# Editing a minibinder across the strands of THEM4

The surface in play on the acyl-coenzyme A thioesterase THEM4 is a spread of beta strands and neighboring loops, mixing nonpolar side chains with acidic and basic ones. A 71-residue minibinder covers it, mainly with strands of its own. Nothing here comes from an assay: every structure and every effect on binding is a model's prediction.

Target sequence: MENPFGFQVKPEIKNGGEFVYIECTPAEHLQGWANILHGGILSTLLDEAITYVGISTFNQPAVTAQLEVRFRNPAPTCVKLHVCAERIKVSKRLVEAKAAVTLGDGTLIATGTGKVMPVSESFAPKSP

Starting binder: SFPEELKEKNPKVKIVKDGDDIFLFVGDGFPWMDDEMVRFFYPSEKRSKSIPRKDPKYKEAIENFVEYRLQ

Backbone model:
């Protein structure tokens, strides 16, 4: 599946999904306003990081069932972004995670909280 | 409060509050804390650790993080 956003990032996953890092420099065409990154792109970055926390924790395919996003500051296009995520809670069928998008100067761009669930029973083993 | 005390001693610290979350930026590195945990992120180094907020040394850990980042 090709990524229509023009960025192809491989997340860095630590401690079995406890931490996930994504680094990317979104291209100019991903702007919503003159050189300001579209909010949908920020939401996608948060979702990617949170989903990988879940995938790595379950060690199987998983989907984000709920994502809550707060936009704090505009992000320019063509600037490197850091996406950092942490696993908050683990249960048999649910992982909760938080994530943040920041600039290299410490500007907080956006935050997200999400709930990730394993893919249906027919495709994946379940914990009791 | 501890975040404000920290900034008073270290003016380069930037405090950002986002709901129940508090970020204490020192350049691109930051403690990210809530009422449960303190998470220490070093994004450019792809490194992190966390400790419980109830850890009696959590303030010391944050001060050490800031000191390391300001070297």
């Amino acid at each position: 599946m090709e990524n229509p956003f023009g960025f192809q990032v491989k997340p860095e996953i630590k401690n079995g999904g406890e931490f996930v890092y994504i680094e990317c420099t979104p291209a100019e065409h991903l702007q919503g306003w003159a050189n300001i990154l579209h909010g949908g792109i920020l939401s996608t970055l948060l979702d990617e990081a949170i989903t990988y926390v879940g995938i790595s924790t379950f060690n199987q395919p998983a989907v984000t069932a709920q994502l809550e996003v707060r936009f704090r500051n505009p992000a320019p296009t063509c600037v490197k972004l850091h996406v950092c995520a942490e696993r908050i809670k683990v249960s048999k069928r649910l992982v909760e995670a938080k994530a943040a998008v920041t600039l290299g100067d410490g500007t907080l761009i956006a935050t997200g909280t999400g709930k990730v669930m394993p893919v249906s029973e027919s495709f994946a083993p379940k914990s009791p | 409060s501890f975040p404000e005390e920290l900034k008073e001693k270290n003016p380069k610290v930037k405090i950002v509050k986002d709901g129940d979350d508090i970020f204490l930026f020192v350049g691109d590195g930051f403690p990210w804390m809530d009422d449960e945990m303190v998470r220490f992120f070093y994004p450019s180094e792809k490194r992190s650790k966390s400790i419980p907020r109830k850890d009696p040394k959590y303030k010391e850990a944050i001060e050490n993080f800031v000191e390391y980042r300001l070297q």

Each step edits the binder and is compared with the baseline, the best design up to that point.

## Step 1: K17Y+M33I

What do tyrosine in the first strand and isoleucine in the third bring?

Prediction: The pair ranks far higher and becomes the baseline. Position 17 keeps its backbone hydrogen bond to the target's Arg72, while position 33 has no steady contact either way. Elsewhere, contacts shuffle, and binder Lys46 loses its salt bridge to target Glu23. None of this explains the gain, though both new residues generally suit strands.

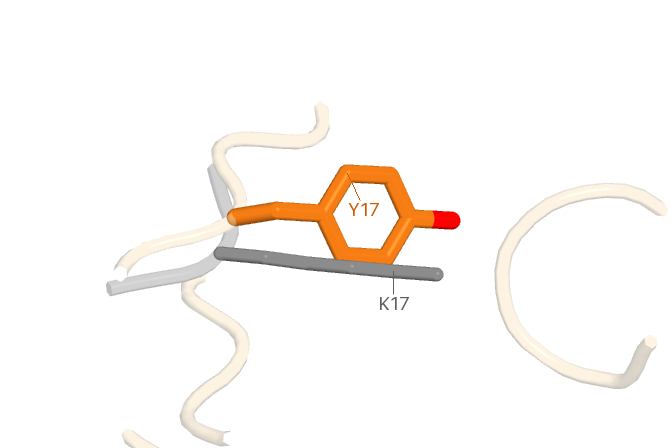
K17Y, with no target residue near enough to draw; close-ups show old side chains in gray, new ones in orange and target residues in blue. Only one of the repeated predictions is pictured each time, with dashes for its possible hydrogen bonds; only those that persist from model to model count as bonds in the text.

## Step 2: P43L

Can leucine replace a loop proline?

Prediction: It scores far below the baseline. Leu43 rests against the same target residues as proline: Tyr21, His82 and Cys84. Contacts don't explain the drop; proline's ring may hold the loop in shape.

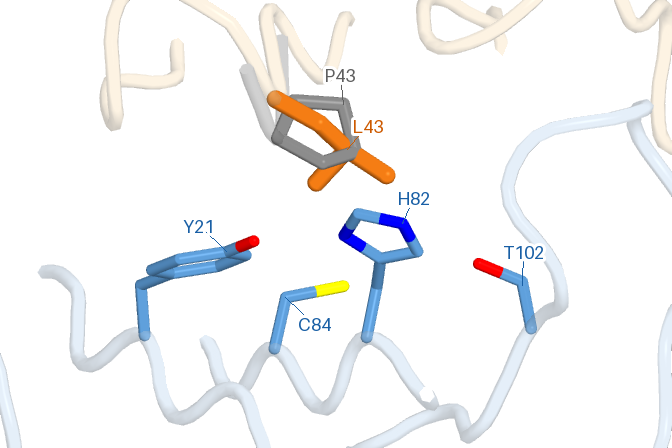
P43L beside target Tyr21, His82 and Cys84.

## Step 3: G27A+D34R

How do an added methyl group and a reversed charge fare?

Prediction: The calculation strongly disfavors them, and the binder's placement becomes uncertain. Gly27 only grazed the target's Gly104 loop, but Asp34 formed a salt bridge with target Lys98. Arginine could repel that lysine, although either edit may be responsible.

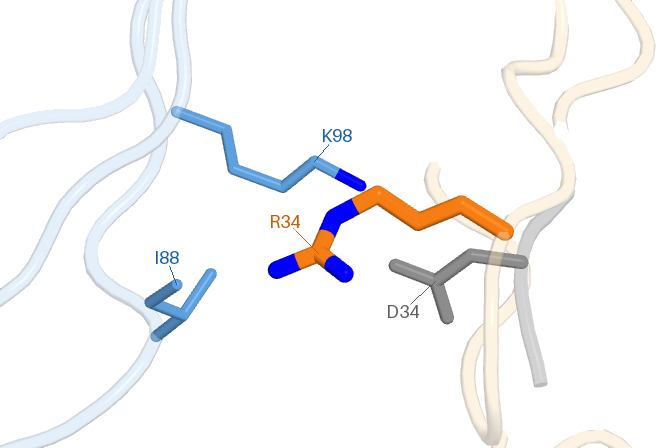
D34R near target Ile88 and Lys98, overlaid on the baseline pose.

## Step 4: S48G+R69Q

What about glycine in the fifth strand and glutamine in the second helix?

Prediction: This combination is predicted to be advantageous and is carried forward. Ser48 lay against the target's Phe19, whereas Gly48 makes a backbone hydrogen bond to target Tyr21. Binder Phe30 and Phe41 also gain packing. Shedding a side chain may let the strand settle closer, but R69Q could contribute despite having no steady target contact.

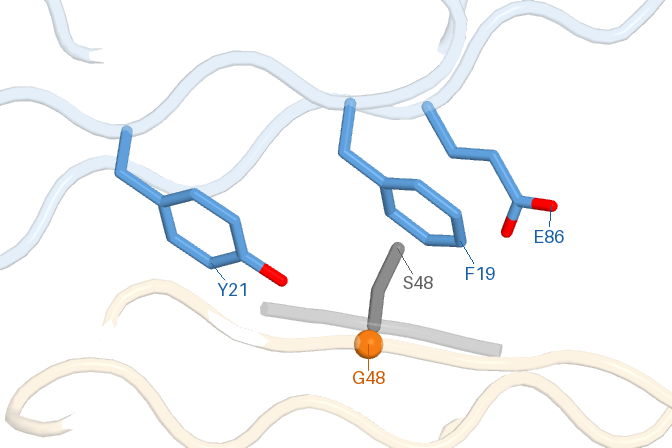
S48G with target Phe19, Tyr21 and Glu86.

## Step 5: P43V+G48S

What if valine enters the loop as serine returns to 48?

Prediction: The variant ranks much lower. Val43 keeps proline's contacts with target His82 and Cys84 and adds Tyr21, while Ser48 trades the backbone bond for packing on target Phe19. Binder Tyr17 loses its backbone bond too. The result fits steps 2 and 4 without separating the edits.

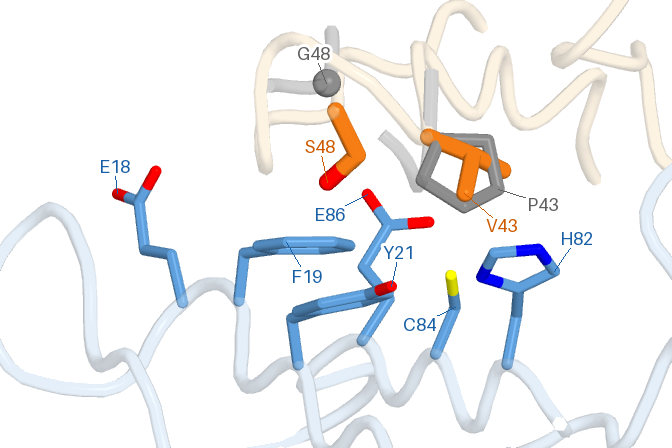
P43V+G48S among target Phe19, Tyr21, His82 and Cys84.

## Step 6: F25W+F41I

Can two phenylalanines give way to other hydrophobic residues?

Prediction: The swap is predicted to be very damaging, with no reliable docking. Phe25 covered the target's Thr102, Gly106 and Leu108; Phe41 covered its Phe19, Tyr21, Cys84, Ala85 and Glu86. Tryptophan may crowd the first patch, or isoleucine underfill the second.

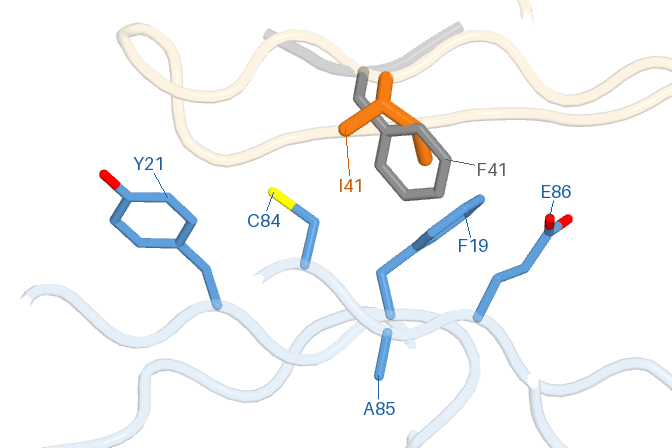
F41I facing target Phe19, Tyr21 and Cys84.

## Step 7: F41L

Is leucine enough at 41?

Prediction: This single edit scores far below the baseline, and the model cannot place the binder with confidence. Leucine is still hydrophobic, so the patch around target Phe19 and Tyr21 probably needs phenylalanine's broad, flat ring.

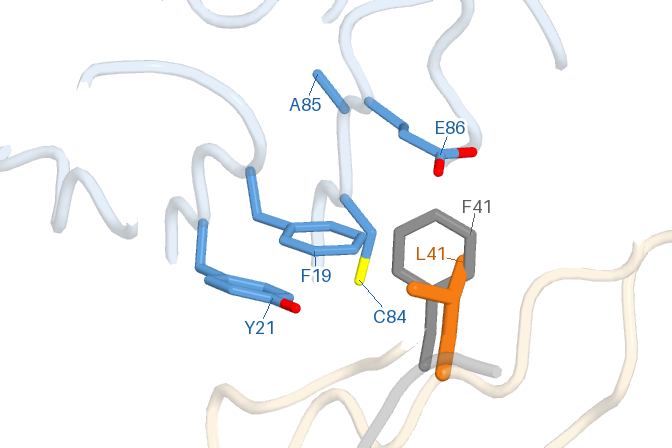
F41L against target Phe19, Tyr21 and Cys84.

## Step 8: R39E+Y42R

What comes of rearranging charges on the fourth strand?

Prediction: Binding is predicted to be sharply impaired, and the pose is unresolved. Arg39 paired with target Glu86, despite lying near target Lys98; Tyr42 only brushed target Tyr21. Glutamate at 39 would face another acid, a plausible cost that this pair cannot isolate.

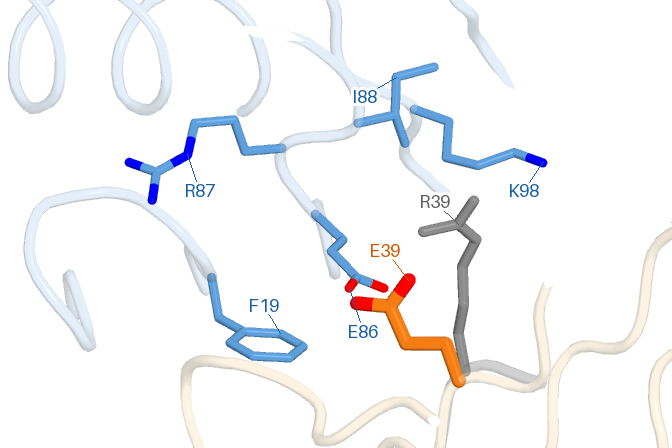
R39E near target Glu86 and Lys98, superposed on the baseline pose.

## Step 9: Y17F+D28N

Do two conservative substitutions matter?

Prediction: Together they rank lower. Phe17 retains the backbone bond to target Arg72. Asp28 nestled against target Gly104 and bonded to it backbone to backbone, but Asn28 has no steady contact. Binder Lys14 also loses its bond to target Asp105, suggesting a looser hold on that loop, whichever edit causes it.

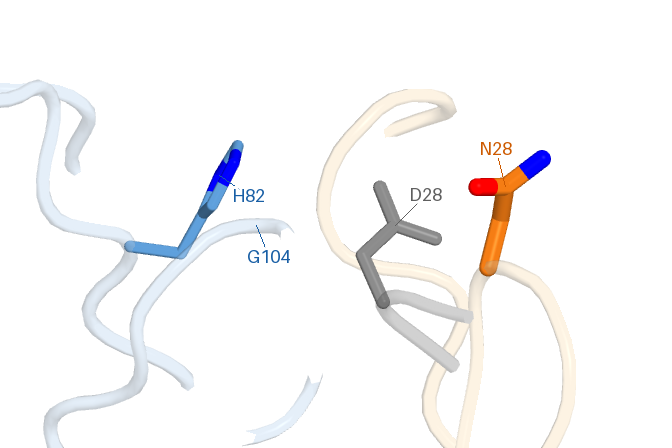
D28N beside target His82 and Gly104.

## Step 10: F23H+R39Y

How do two polar rings perform?

Prediction: They are heavily disfavored by the calculation, which finds no dependable pose. Phe23 lay on target Leu108 and Thr111, where histidine would be a less hydrophobic partner. Tyrosine at 39 cannot replace the salt bridge to target Glu86. Either loss could matter.

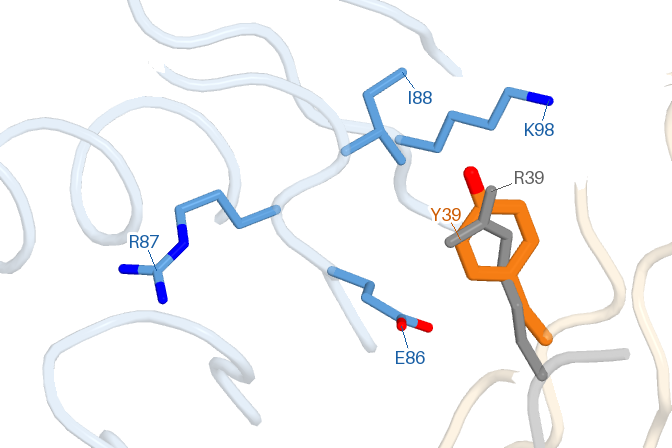
R39Y near target Glu86, Ile88 and Lys98.

## Step 11: D18E+K46G

What follows from lengthening an acid and removing a lysine side chain?

Prediction: The design ranks far lower. Glu18 still touches target Arg72 and hydrogen-bonds to Thr111, but lacks aspartate's salt bridges to target Arg70 and Arg72. Gly46 gives up lysine's packing and its salt bridge to target Glu23, present again in this baseline. Charge pairs vanish at both sites, so the cost may be shared.

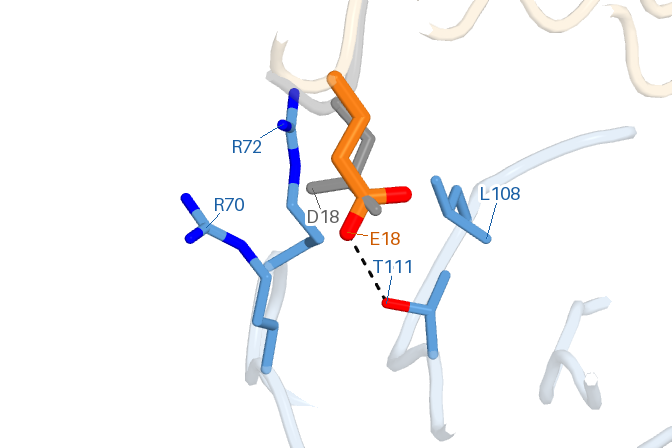
D18E with target Arg70, Arg72 and Thr111.

## Step 12: D18R+R39K

Can arginine serve at 18 and lysine at 39?

Prediction: The pair is predicted to be highly damaging, leaving the docking in doubt. Arg18 would put positive charge beside the target's Arg70 and Arg72. Lys39 keeps the charge suited to target Glu86, making 18 the likelier, though unproven, problem.

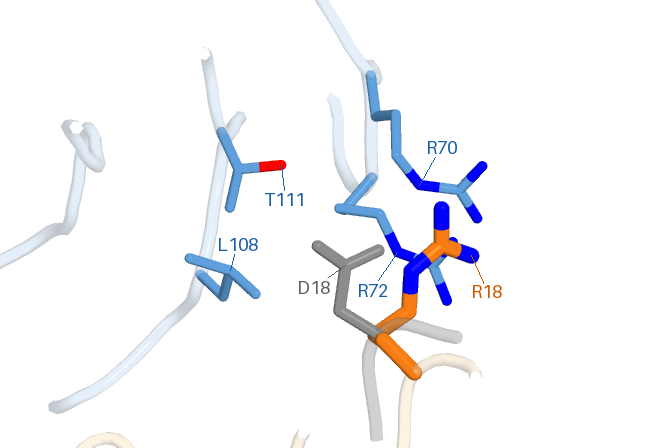
D18R by target Arg70 and Arg72, laid over the baseline pose.

## Step 13: K46N+R47M

What happens when two adjacent basic residues turn neutral?

Prediction: The variant scores far below the baseline and has no trustworthy placement. Arg47 bonded to target Tyr21 through its backbone, which methionine could also do. Asparagine, however, lacks lysine's reach and charge for target Glu23, so 46 is the stronger suspect.

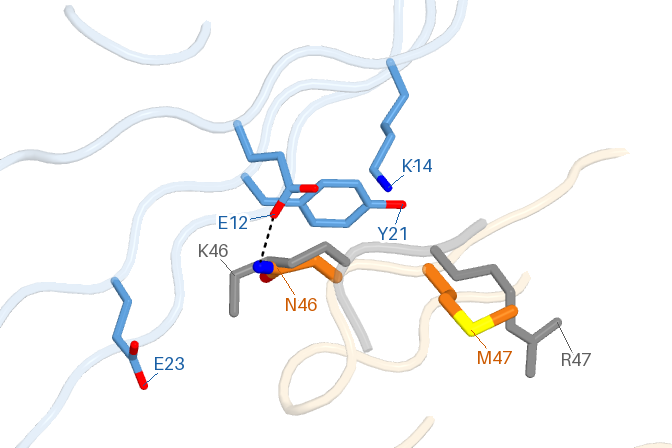
K46N+R47M near target Glu12, Tyr21 and Glu23.

## Step 14: F23A+F41E

Can alanine and glutamate stand in for aromatic rings?

Prediction: The calculation strongly disfavors this, with no clear binding mode. Ala23 would cover little of target Leu108, and Glu41 would bring an acid into a largely nonpolar patch beside target Glu86. Given step 7, losing Phe41 could suffice.

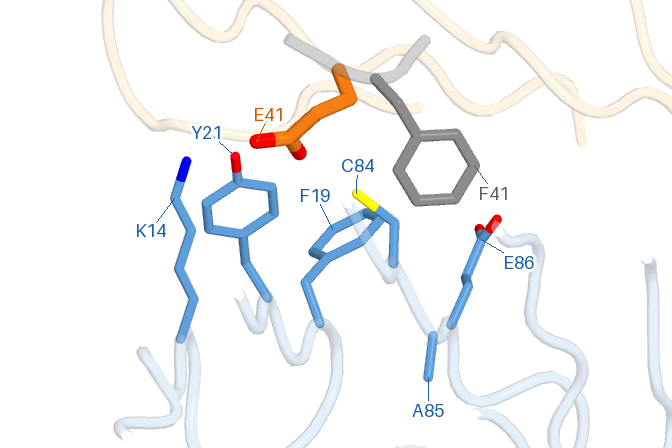
F41E among target Phe19, Tyr21 and Glu86.

## Step 15: D18K+D28E

How do lysine and glutamate compare with two aspartates?

Prediction: They rank much lower, and the modelled pose is unreliable. Lys18 would face the target's two arginines with like charge, while the longer Glu28 might disturb the fit against target Gly104. Their separate effects are unknown.

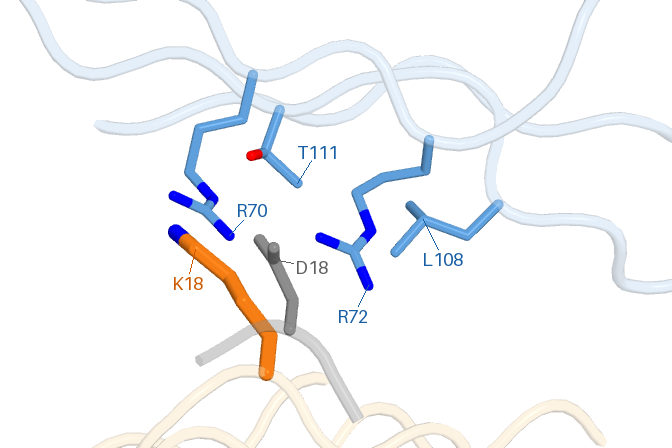
D18K near target Arg70 and Arg72, placed on the baseline pose.

## Step 16: P31V

What does valine do in place of a strand proline?

Prediction: It is predicted to improve binding and joins the baseline. Neither residue steadily touches the target. Binder Lys14 shifts its hydrogen bond from the backbone of target Asp105 to Gly106, which hardly explains the gain. Valine suits strands better than proline and may steady the neighboring binder residues Phe30 and Trp32.

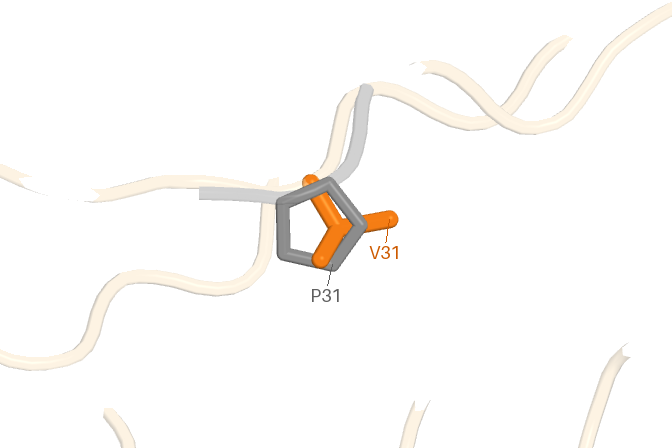
P31V, with no target residue within drawing range.

## Step 17: S50D

Can aspartate replace a serine on the fifth strand?

Prediction: It is predicted to impair binding severely, and confidence in the pose is lost. Ser50 hydrogen-bonded to target Glu86. Aspartate probably turns that attraction into repulsion between acids.

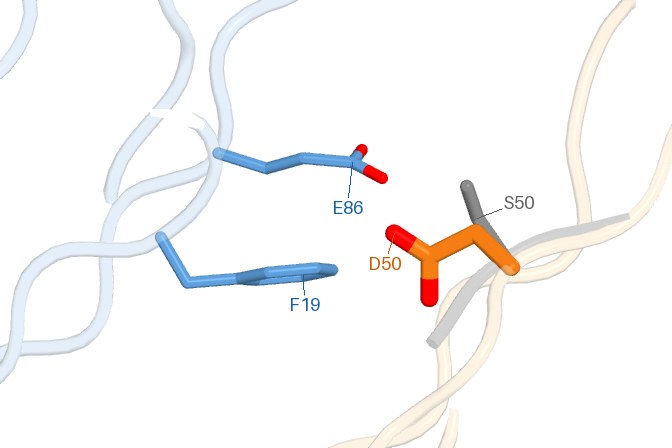
S50D beside target Phe19 and Glu86, overlaid on the baseline pose.

## Step 18: K46E

What does reversing the charge at 46 do?

Prediction: The edit ranks far lower. Lysine lay along target Glu12 and Tyr21 and paired with Glu23; glutamate merely grazes target Lys14. Binder Tyr17 also loses its backbone bond. With the glycine and asparagine variants, this suggests that the acidic patch wants a long, positive side chain.

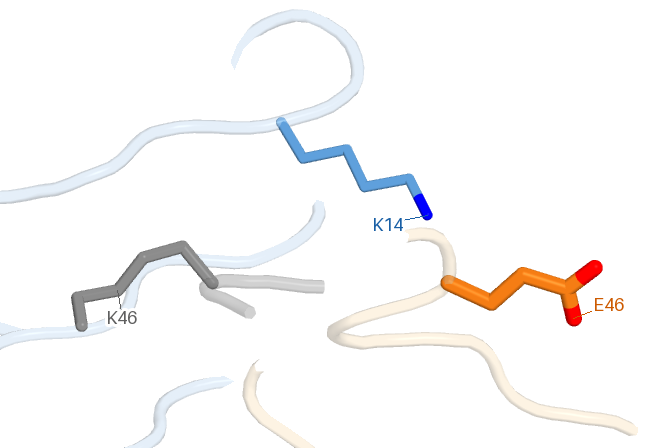
K46E near target Lys14, with the old binder laid onto the new pose.

## Step 19: K14H+D18H

How do two histidines fare on the first strand?

Prediction: They score far below the baseline, without a convincing pose. Binder Lys14 bonded to the backbone of target Gly106, which the shorter histidine may not reach. His18 lacks the negative charge that paired with target Arg70 and Arg72. Both may contribute.

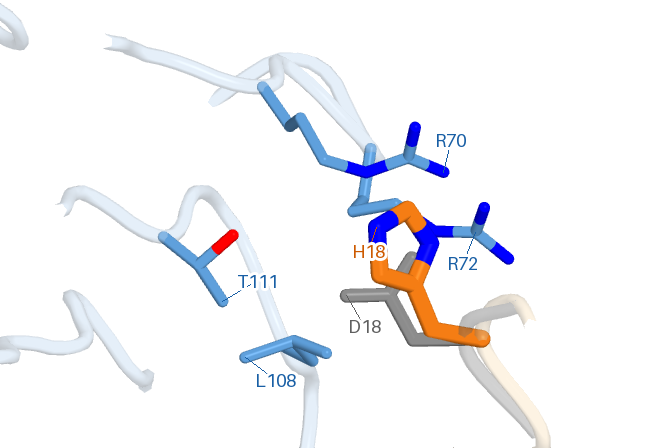
D18H near target Arg70 and Arg72, superposed on the baseline pose.

## The final design

The best design comes from step 16 and carries K17Y+P31V+M33I+S48G+R69Q. It ranks far above the start, with a confidently predicted interface.

Final binder: SFPEELKEKNPKVKIVYDGDDIFLFVGDGFVWIDDEMVRFFYPSEKRGKSIPRKDPKYKEAIENFVEYQLQ

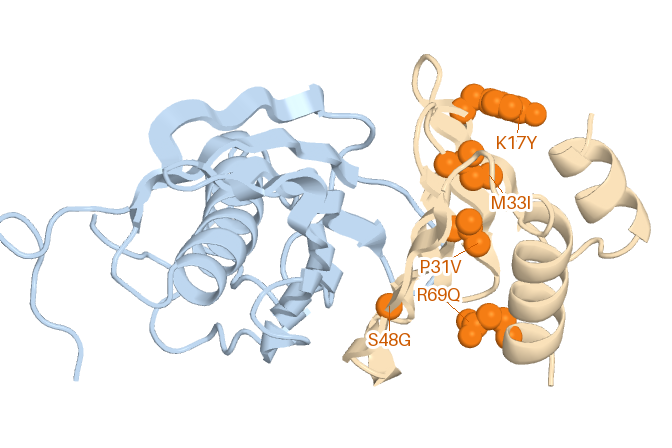
The final complex, with the target pale blue, the binder pale orange and side chains that differ from the start as orange spheres.

## What THEM4 wants from a binder

The predictions favor an aromatic center. Binder Phe41, over target Phe19, Tyr21 and Cys84, has the clearest support, since even leucine falls far short. Phe23 and Phe25 cover target Leu108, though neither was edited alone. Phe30 and Trp32, never edited, cover the strand around target Ala100.

Around that center, they favor complementary polar groups: Lys46 for target Glu23, and Ser50 for target Glu86. Evidence from paired edits also supports Arg39 by Glu86, Asp18 by the target's Arg70 and Arg72, Asp34 by its Lys98, and Lys14 and Asp28 at its Gly104 loop.

Backbone shape appears to count too. The calculation favors proline in the loop at 43, valine in the strand at 31 and, within paired edits, Tyr17, Ile33, Gly48 and Gln69. It argues against shrinking the central rings, replacing the loop proline or putting acids at 46 and 50 beside the target's glutamates.